A binder for the sulfur relay protein DsrC from Bacteroidota faces a problem of mixed chemistry. The site considered here is mostly helical, with aromatic and aliphatic side chains lying among charged and polar ones. How does a nanobody cover the oily parts without stripping water from polar groups that then have no partner?

The target's sequence: MEKIIAGKIINMTEDGYLIKSSEWTIDVARELAHEEGLLLLPEHFRVIEFLRHLHTSNQNITLRQISKSNVADIKTLYELFPGAPLKKAARIAGIPKPTSCV

The starting nanobody: QVQLVESGGGLVQPGGSLRLSCAASGSISSFSSVGWYRQAPGEQRESVASMFSNGGTLYADSVKGRFTISRDNAKNTVALQMNSLKPEDTAVYYCHARYLTVYSLTEYWGQGTQVTVSS

Co-folded model of the target and the binder:
């Protein structure tokens, strides 16, 4: 589906994920975060950057992988992205929906 | 504008070690991430090791336990210590820095240094 984000027409999945990760910008991230009720801080961007690195490296995106990297611990991830931290963080990072339940 | 210059590449035997260094013309402490990528002939460029602003790290699975990324803020350098080198580590290694904030995204790349692991 098409959605206007940051003044651009962006193609999204029905679940609200970017179809093309190359269309991601900082402004897109802020608007998606706003829809989730979040104001992005440097700590959020550290997680976002890590997730985008994992995606471009074709590595699986899991809470364990984030925790082992020392980018953020699990408690911090739930504080930064309450509820479904991996799904919210991946959506805001402009990468595909994770297969994980969280 | 930031410039990144790599050094330390070369030819080494399997099992050997090399230390790559990347000198930055600006303060490395301001980057959201710094790190190393590599590209073998016919392959896509891949992340090897990254260090994030809080000191967190990410290593490619193929180099974990053998490679160590470090930084020296006083010298504005990023280093990659490469131990137990294997022929599959042969590639051009690129220094990379990213400045990602709530307002902007800028990336910087070095020109690359060749690492060849061969007997």
């Amino acid at each position: 589906m098409e959605k206007i984000i940051a003044g651009k027409i962006i193609n999204m999945t029905e679940d609200g994920y970017l179809i093309k990760s190359s269309e991601w910008t900082i402004d897109v991230a802020r608007e998606l975060a706003h829809e989730e009720g979040l104001l992005l801080l440097p700590e959020h961007f550290r997680v976002i950057e890590f997730l985008r690195h994992l995606h471009t490296s074709n590595q699986n995106i899991t809470l364990r992988q984030i925790s082992k990297s020392n980018v953020a611990d699990i408690k911090t991830l739930y504080e930064l992205f309450p509820g479904a931290p991996l799904k919210k963080a991946a959506r805001i990072a402009g990468i595909p929906k994770p297969t994980s339940c969280v | 504008q930031v410039q990144l210059v790599e050094s330390g590449g070369g030819l080494v035997q399997p099992g050997g070690s090399l230390r790559l260094s990347c000198a930055a013309s600006g303060s490395i402490s301001s980057f959201s991430s710094v790190g190393w990528y590599r590209q073998a002939p016919g392959e896509q460029r891949e992340s090897v090791a990254s260090m994030f602003s809080n000191g967190g790290t990410l290593y490619a699975d193929s180099v974990k336990g053998r490679f160590t990324i470090s930084r020296d803020n006083a010298k504005n350098t990023v280093a990659l210590q490469m131990n137990s080198l294997k022929p599959e580590d042969t590639a051009v290694y690129y220094c990379h820095a990213r400045y990602l904030t709530v307002y902007s995204l800028t990336e910087y790349w070095g020109q690359g240094t060749q690492v060849t692991v061969s007997s």

All structures and binding outcomes here came from a model's predictions, and none was measured. Residues are numbered sequentially along each chain, without an antibody numbering scheme. Each trial made substitutions in the template, the best design up to that point, and was compared with it. The first template was the starting nanobody, which could not be placed on the target with confidence.

Trial 1 made T57Y in the binder's CDR2, and it ranked about the same. Trading a small hydroxyl side chain for a large phenol left the pose uncertain, and the substitution was not kept.

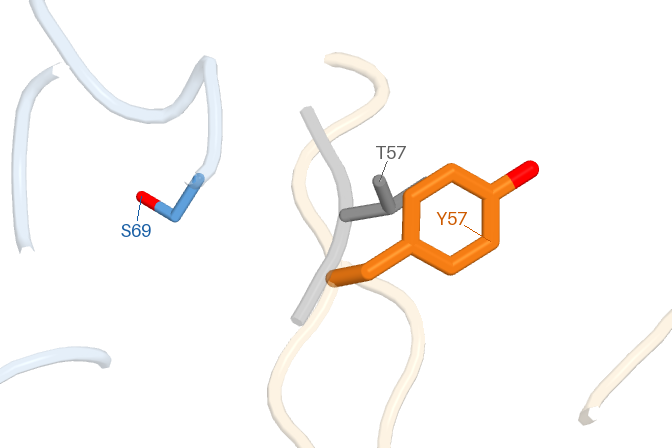
T57Y near target S69, with the old side chain in gray, the new one in orange and the target in blue. Dashes in these pictures mark polar contacts in a single prediction; a bond that most other predictions lack is treated as absent in the text.

Trial 2, S32R/T57A, ranked worse. It added a long, positive side chain to CDR1 and trimmed a CDR2 side chain to a methyl. Neither design had a reliable pose, and the loss could not be assigned to either substitution.

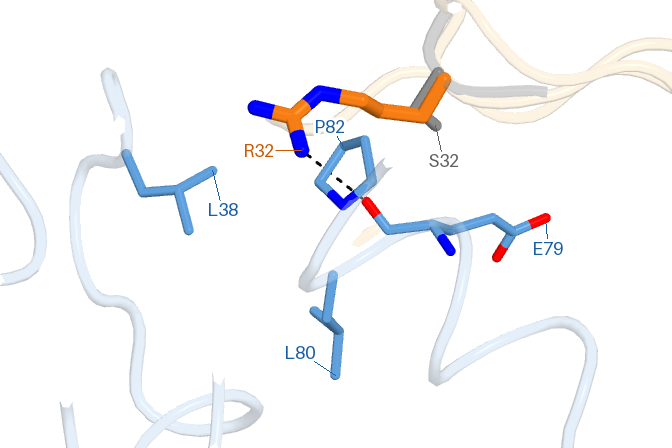
S32R with target L38, E79, L80 and P82, the old binder overlaid on the new pose.

With S33K, in trial 3, predicted affinity was lower. Lysine brought length and charge to a small polar position in CDR1, but there were no trustworthy contacts to explain the drop.

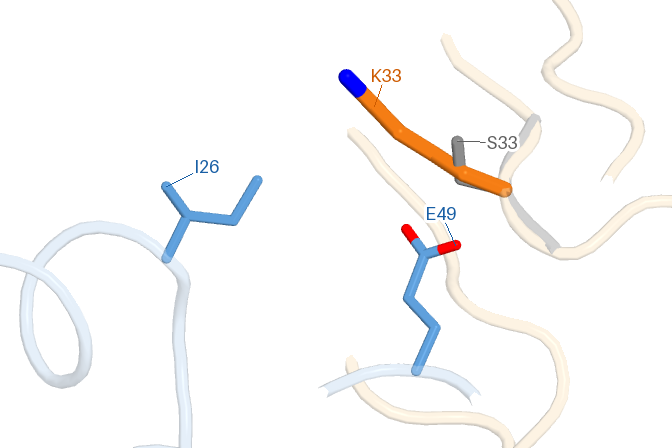
S33K with target I26 and E49, the old binder overlaid on the new pose.

Trial 4 changed CDR3 with R98H/T101F and ranked lower. Two rings replaced a charged side chain and a small polar one, and the nanobody's placement stayed unresolved.

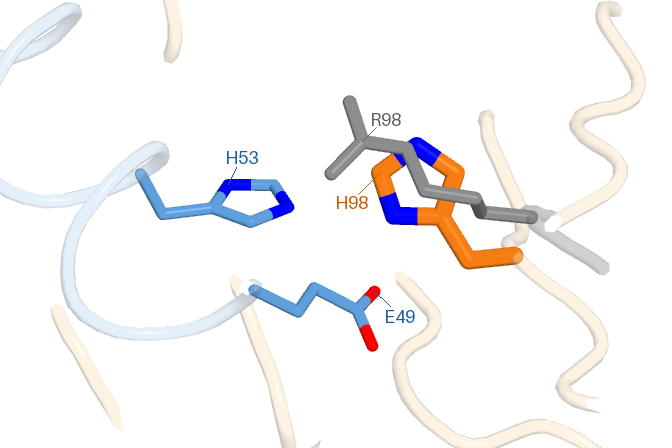
R98H beside target E49 and H53.

T101V alone, in trial 5, was expected to hurt. Valine has nearly the shape of threonine, with a methyl in place of the hydroxyl. This CDR3 position may therefore have preferred some polarity, although no dependable pose backed that inference.

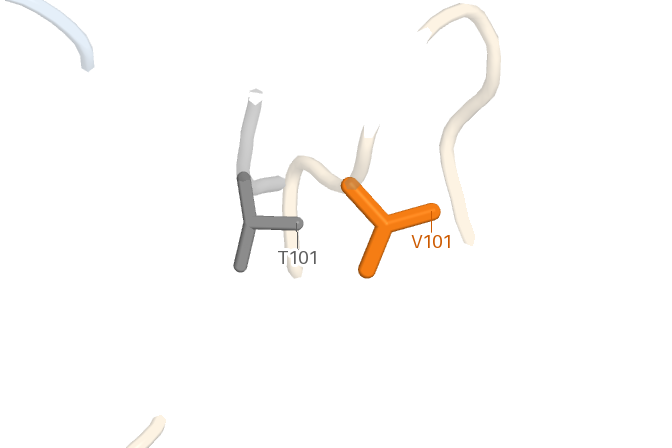
T101V, with the old binder overlaid on the new pose and no target residue near enough to draw.

Trial 6 combined G56R/L100V, and the pair ranked worse. CDR2 gave up a flexible glycine for arginine, while a CDR3 leucine was shortened. The structure was too uncertain to say which mattered.

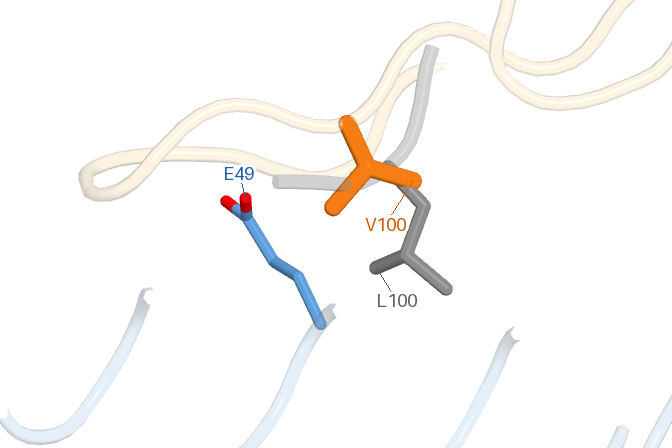
L100V with target E49, the old binder overlaid on the new pose.

In trial 7, L58V lowered the predicted affinity. This CDR2 side chain remained hydrophobic but became shorter and branched closer to the backbone. Lost reach was a possible reason, though the pose remained doubtful.

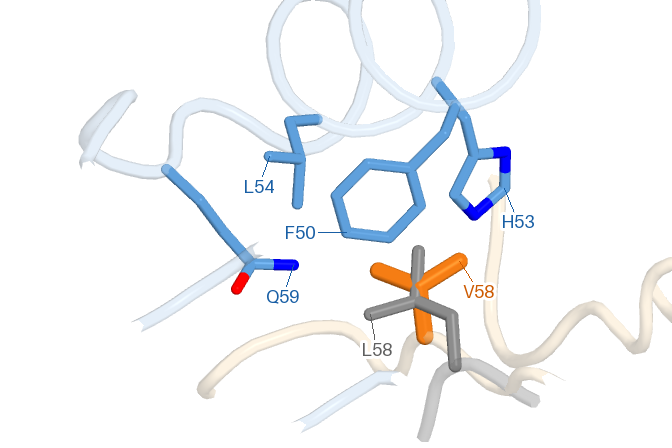
L58V with target F50, H53, L54 and Q59.

Trial 8, S32Y/V102M, ranked lower. Larger side chains in CDR1 and CDR3 offered more surface to bury, yet no convincing interface emerged.

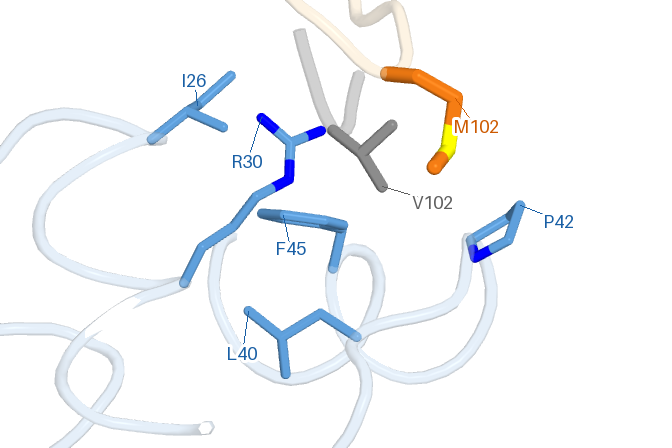
V102M with target I26, R30, L40, P42 and F45.

Trial 9 made the neighboring CDR3 substitutions T101R/V102M and ranked worse, again without a settled pose. Methionine at 102 had now appeared in two losing designs, but never alone, so its own effect was unknown.

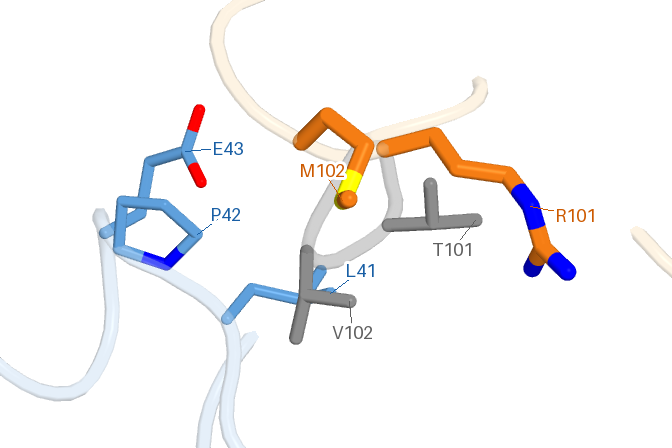
T101R/V102M with target L41, P42 and E43, the old binder overlaid on the new pose.

S104N, in trial 10, left the ranking essentially unchanged. One neutral polar group replaced another in CDR3 without resolving the placement, and the starting nanobody remained the template.

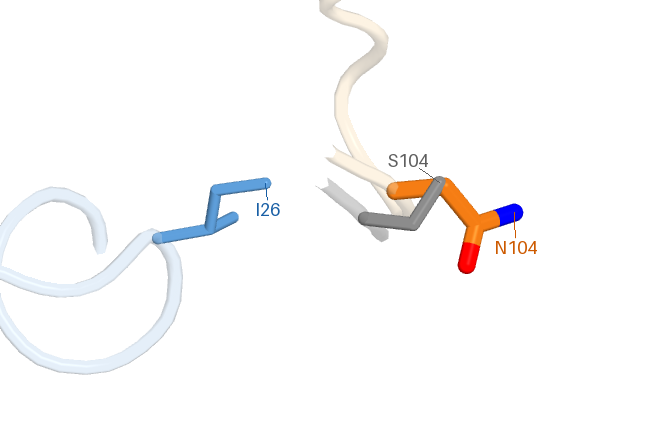
S104N near target I26.

Trial 11 made L58Y in CDR2, and predicted affinity was far higher. The nanobody now had a confident pose. Its Y58 lay against target F50, H53 and L54 and formed hydrogen bonds to target S57 and Q59.

Consider what tyrosine offers: a broad ring that can cover nonpolar surface, tipped by a hydroxyl that can donate and accept hydrogen bonds. Neither leucine nor valine has that combination, which probably explains why tyrosine suited a hydrophobic patch with a polar edge. This design became the template.

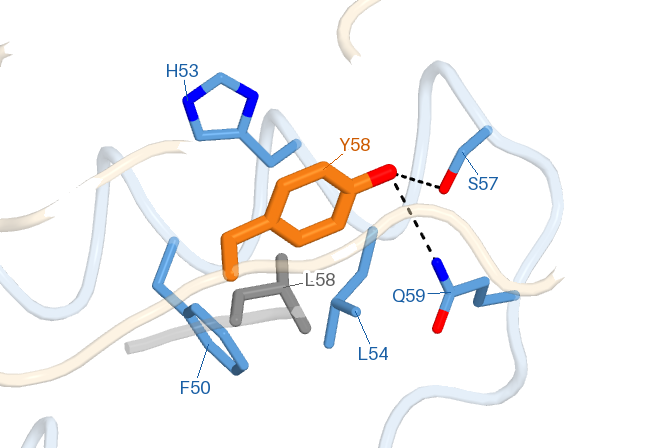
L58Y with target F50, H53, L54, S57 and Q59.

Trial 12, L105D in CDR3, ranked better. Leucine had rested on target I26, whereas aspartate only grazed target W24 and I26. Elsewhere, binder S32 gained a hydrogen bond to target E49, binder F52 met target H53, and binder Y58 settled against target S57. In exchange, Y58 lost its packing with target F50, and binder Y59 and D61 lost their contacts with target Q59.

The local contacts did not explain the gain. Perhaps a charged group was more comfortable than leucine at the wet rim of the interface, or perhaps the wider adjustment mattered. L105D joined L58Y in the template.

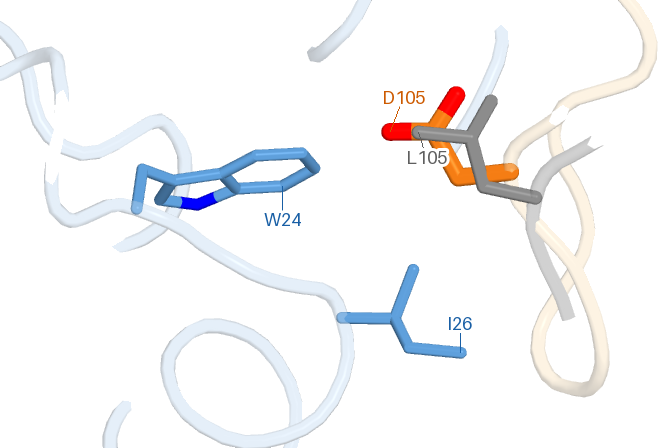
L105D near target W24 and I26.

F52H, the CDR2 substitution of trial 13, ranked lower. Phenylalanine had touched target R46, E49, F50, H53 and V71. Histidine kept E49, F50 and H53 and added a hydrogen bond to E49, but no longer reached R46 or V71. Although some contacts formed elsewhere, binder S32 and S33 lost their hydrogen bonds to target E49, as did binder S47 to target H53. The larger, less polar ring seemed to fill this central position better, and F52 stayed.

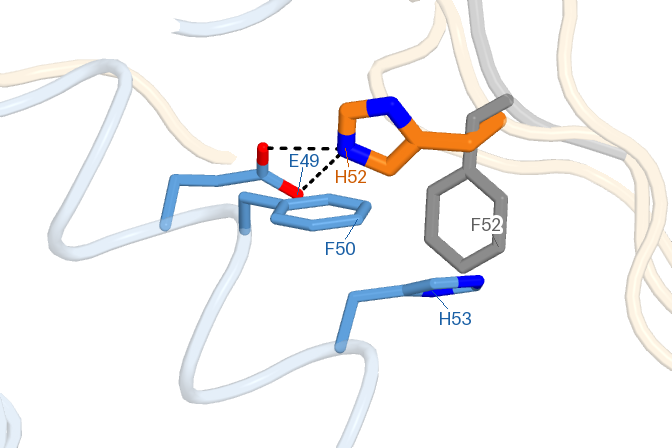
F52H with target E49, F50 and H53, the old binder overlaid on the new pose.

Trial 14 introduced T57I, which was expected to hurt. Both residues made the same backbone-to-backbone hydrogen bond with target S69, so that contact did not explain the result. Binder F52, however, lost target R46 and V71, and binder N54 lost its hydrogen bond to the backbone of target N70. New CDR3 contacts with target L41 and R46 apparently did not compensate. Since tyrosine had been neutral here on the starting design, size alone was an unlikely cause.

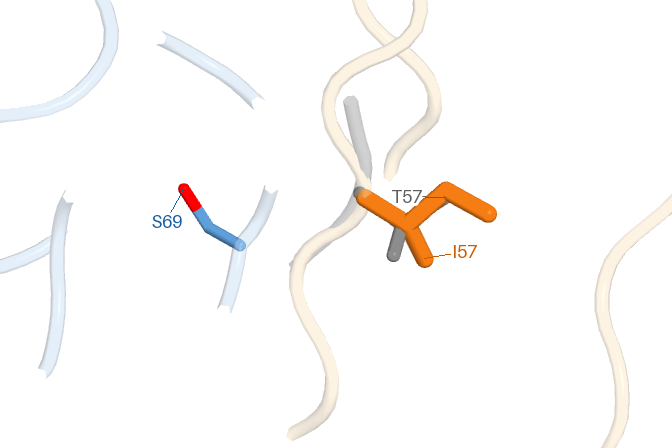
T57I beside target S69.

In trial 15, G56L/S104T ranked far worse. Glycine had only brushed target S69, N70 and V71, while leucine pressed against target F50, S69 and V71. Binder position 104 stayed in faint contact with target I26. Binder V102 gained target L41, but binder F52 lost target R46 and V71, and binder N54 also lost R46.

Leucine may have wedged its CDR2 neighbors away from the surface. That would fit the earlier loss with G56R/L100V, though neither trial isolated position 56. The template was unchanged.

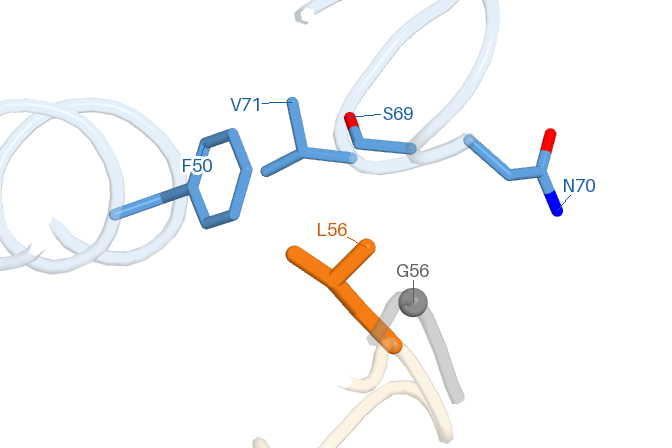
G56L with target F50, S69, N70 and V71.

Trial 16 made Y58D, and predicted affinity was lower. In the template, tyrosine lay against target H53, L54, S57 and Q59 and hydrogen bonded to Q59. Aspartate touched target F50 and H53 and hydrogen bonded to H53, Q59 and Q65, while binder S47 lost its bond to target H53. Why did the new polar contacts not pay? A carboxylate is costly to remove from water, and they probably could not offset both that cost and the missing ring. Y58 was retained.

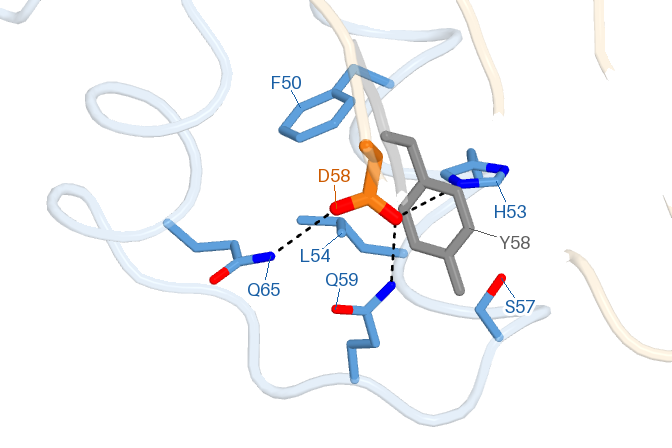
Y58D with target F50, H53, L54, S57, Q59 and Q65.

S33N in CDR1, trial 17, ranked about level with the template. Serine had hydrogen bonded to target E49, which asparagine scarcely reached. That bond thus appeared dispensable, although the earlier loss with lysine suggested that the position would not accept just anything. Serine stayed.

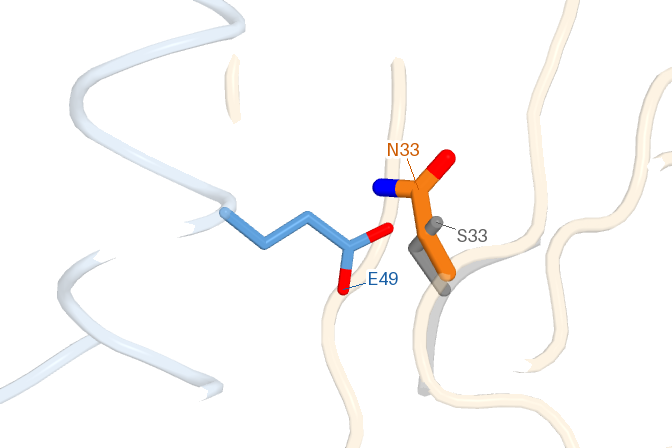
S33N near target E49.

Trial 18, L100I/T101D in CDR3, ranked higher. Leucine had contacted target W24, F45 and E49. Isoleucine kept W24 and F45 and exchanged the charged E49 for I26, a more natural partner for a hydrocarbon. At binder position 101, aspartate only skimmed target I26 and F45, as threonine had. Binder Y58 regained target F50, and binder Y59 and D61 regained target Q59, while the contacts acquired elsewhere in trial 12 disappeared.

Better hydrophobic matching at 100 was plausible, as was a benefit from polarity at 101, but the trial could not separate them. Both substitutions entered the template.

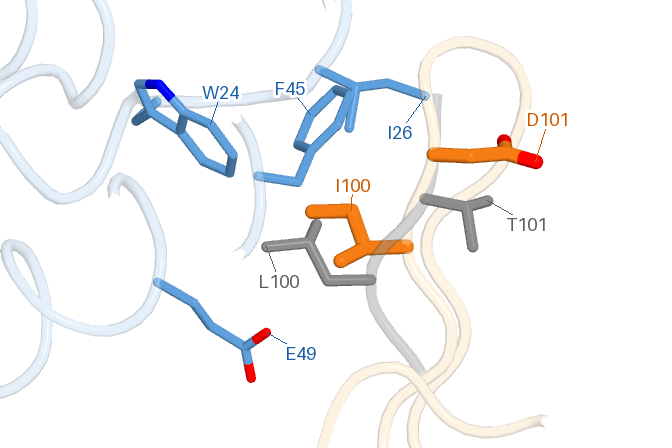
L100I/T101D with target W24, I26, F45 and E49.

Trial 19 made S50A/Y59F in CDR2, with no clear change in predicted affinity. Alanine gave up serine's hydrogen bond to target H53, while binder F52 gained contact with that histidine, possibly compensating. At binder position 59, the hydrogen bond to target Q59 came from the backbone and survived removal of the tyrosine hydroxyl. The pair was not kept.

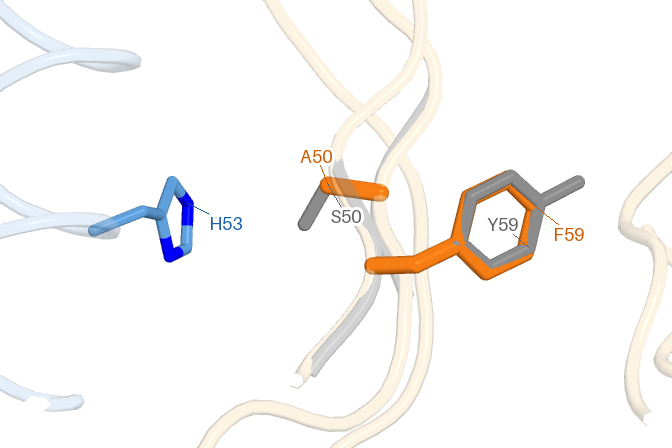
S50A/Y59F with target H53.

The best design overall was therefore that of trial 18, carrying L58Y/L100I/T101D/L105D. It ranked far better than the start and had a confidently predicted interface.

Its sequence: QVQLVESGGGLVQPGGSLRLSCAASGSISSFSSVGWYRQAPGEQRESVASMFSNGGTYYADSVKGRFTISRDNAKNTVALQMNSLKPEDTAVYYCHARYIDVYSDTEYWGQGTQVTVSS

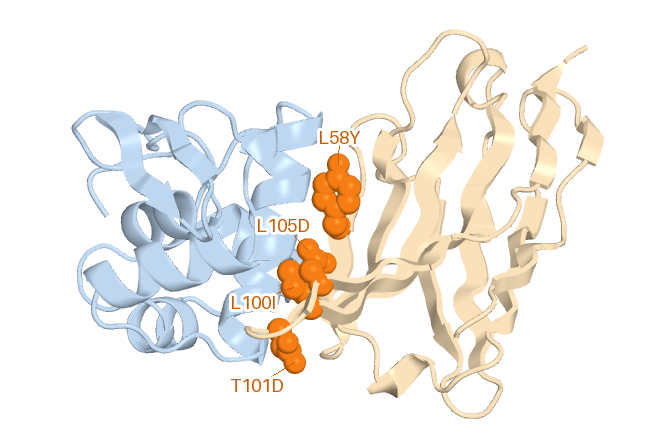
The whole final complex, with the target in pale blue, the binder in pale orange and the side chains that differ from the start as orange spheres.

So what did this target want from a binder? Above all, the predictions favored two aromatics in CDR2: tyrosine at 58, covering target F50, H53 and L54 while bonding to S57 and Q59, and phenylalanine at 52, against target R46, E49, F50 and V71. In CDR3, the favored design placed hydrophobic I100 on target W24, I26 and F45, with binder V102 also on F45 and aspartates at the peripheral positions 101 and 105.

Polar contacts surrounded these patches. Binder N54 and the backbone of T57 bonded to the target backbone from S69 to V71, while framework S47 and K64 bonded to target H53 and Q59, respectively. The hydroxyls of binder S33, S50 and Y59 seemed expendable.

The predictions argued against a small or charged residue at binder position 58, histidine at 52, isoleucine at 57, lysine at 33, valine at 101 and, less certainly, bulk in place of G56. At the two aromatic positions, they favored keeping a well-fitted ring over trading it for new hydrogen bonds.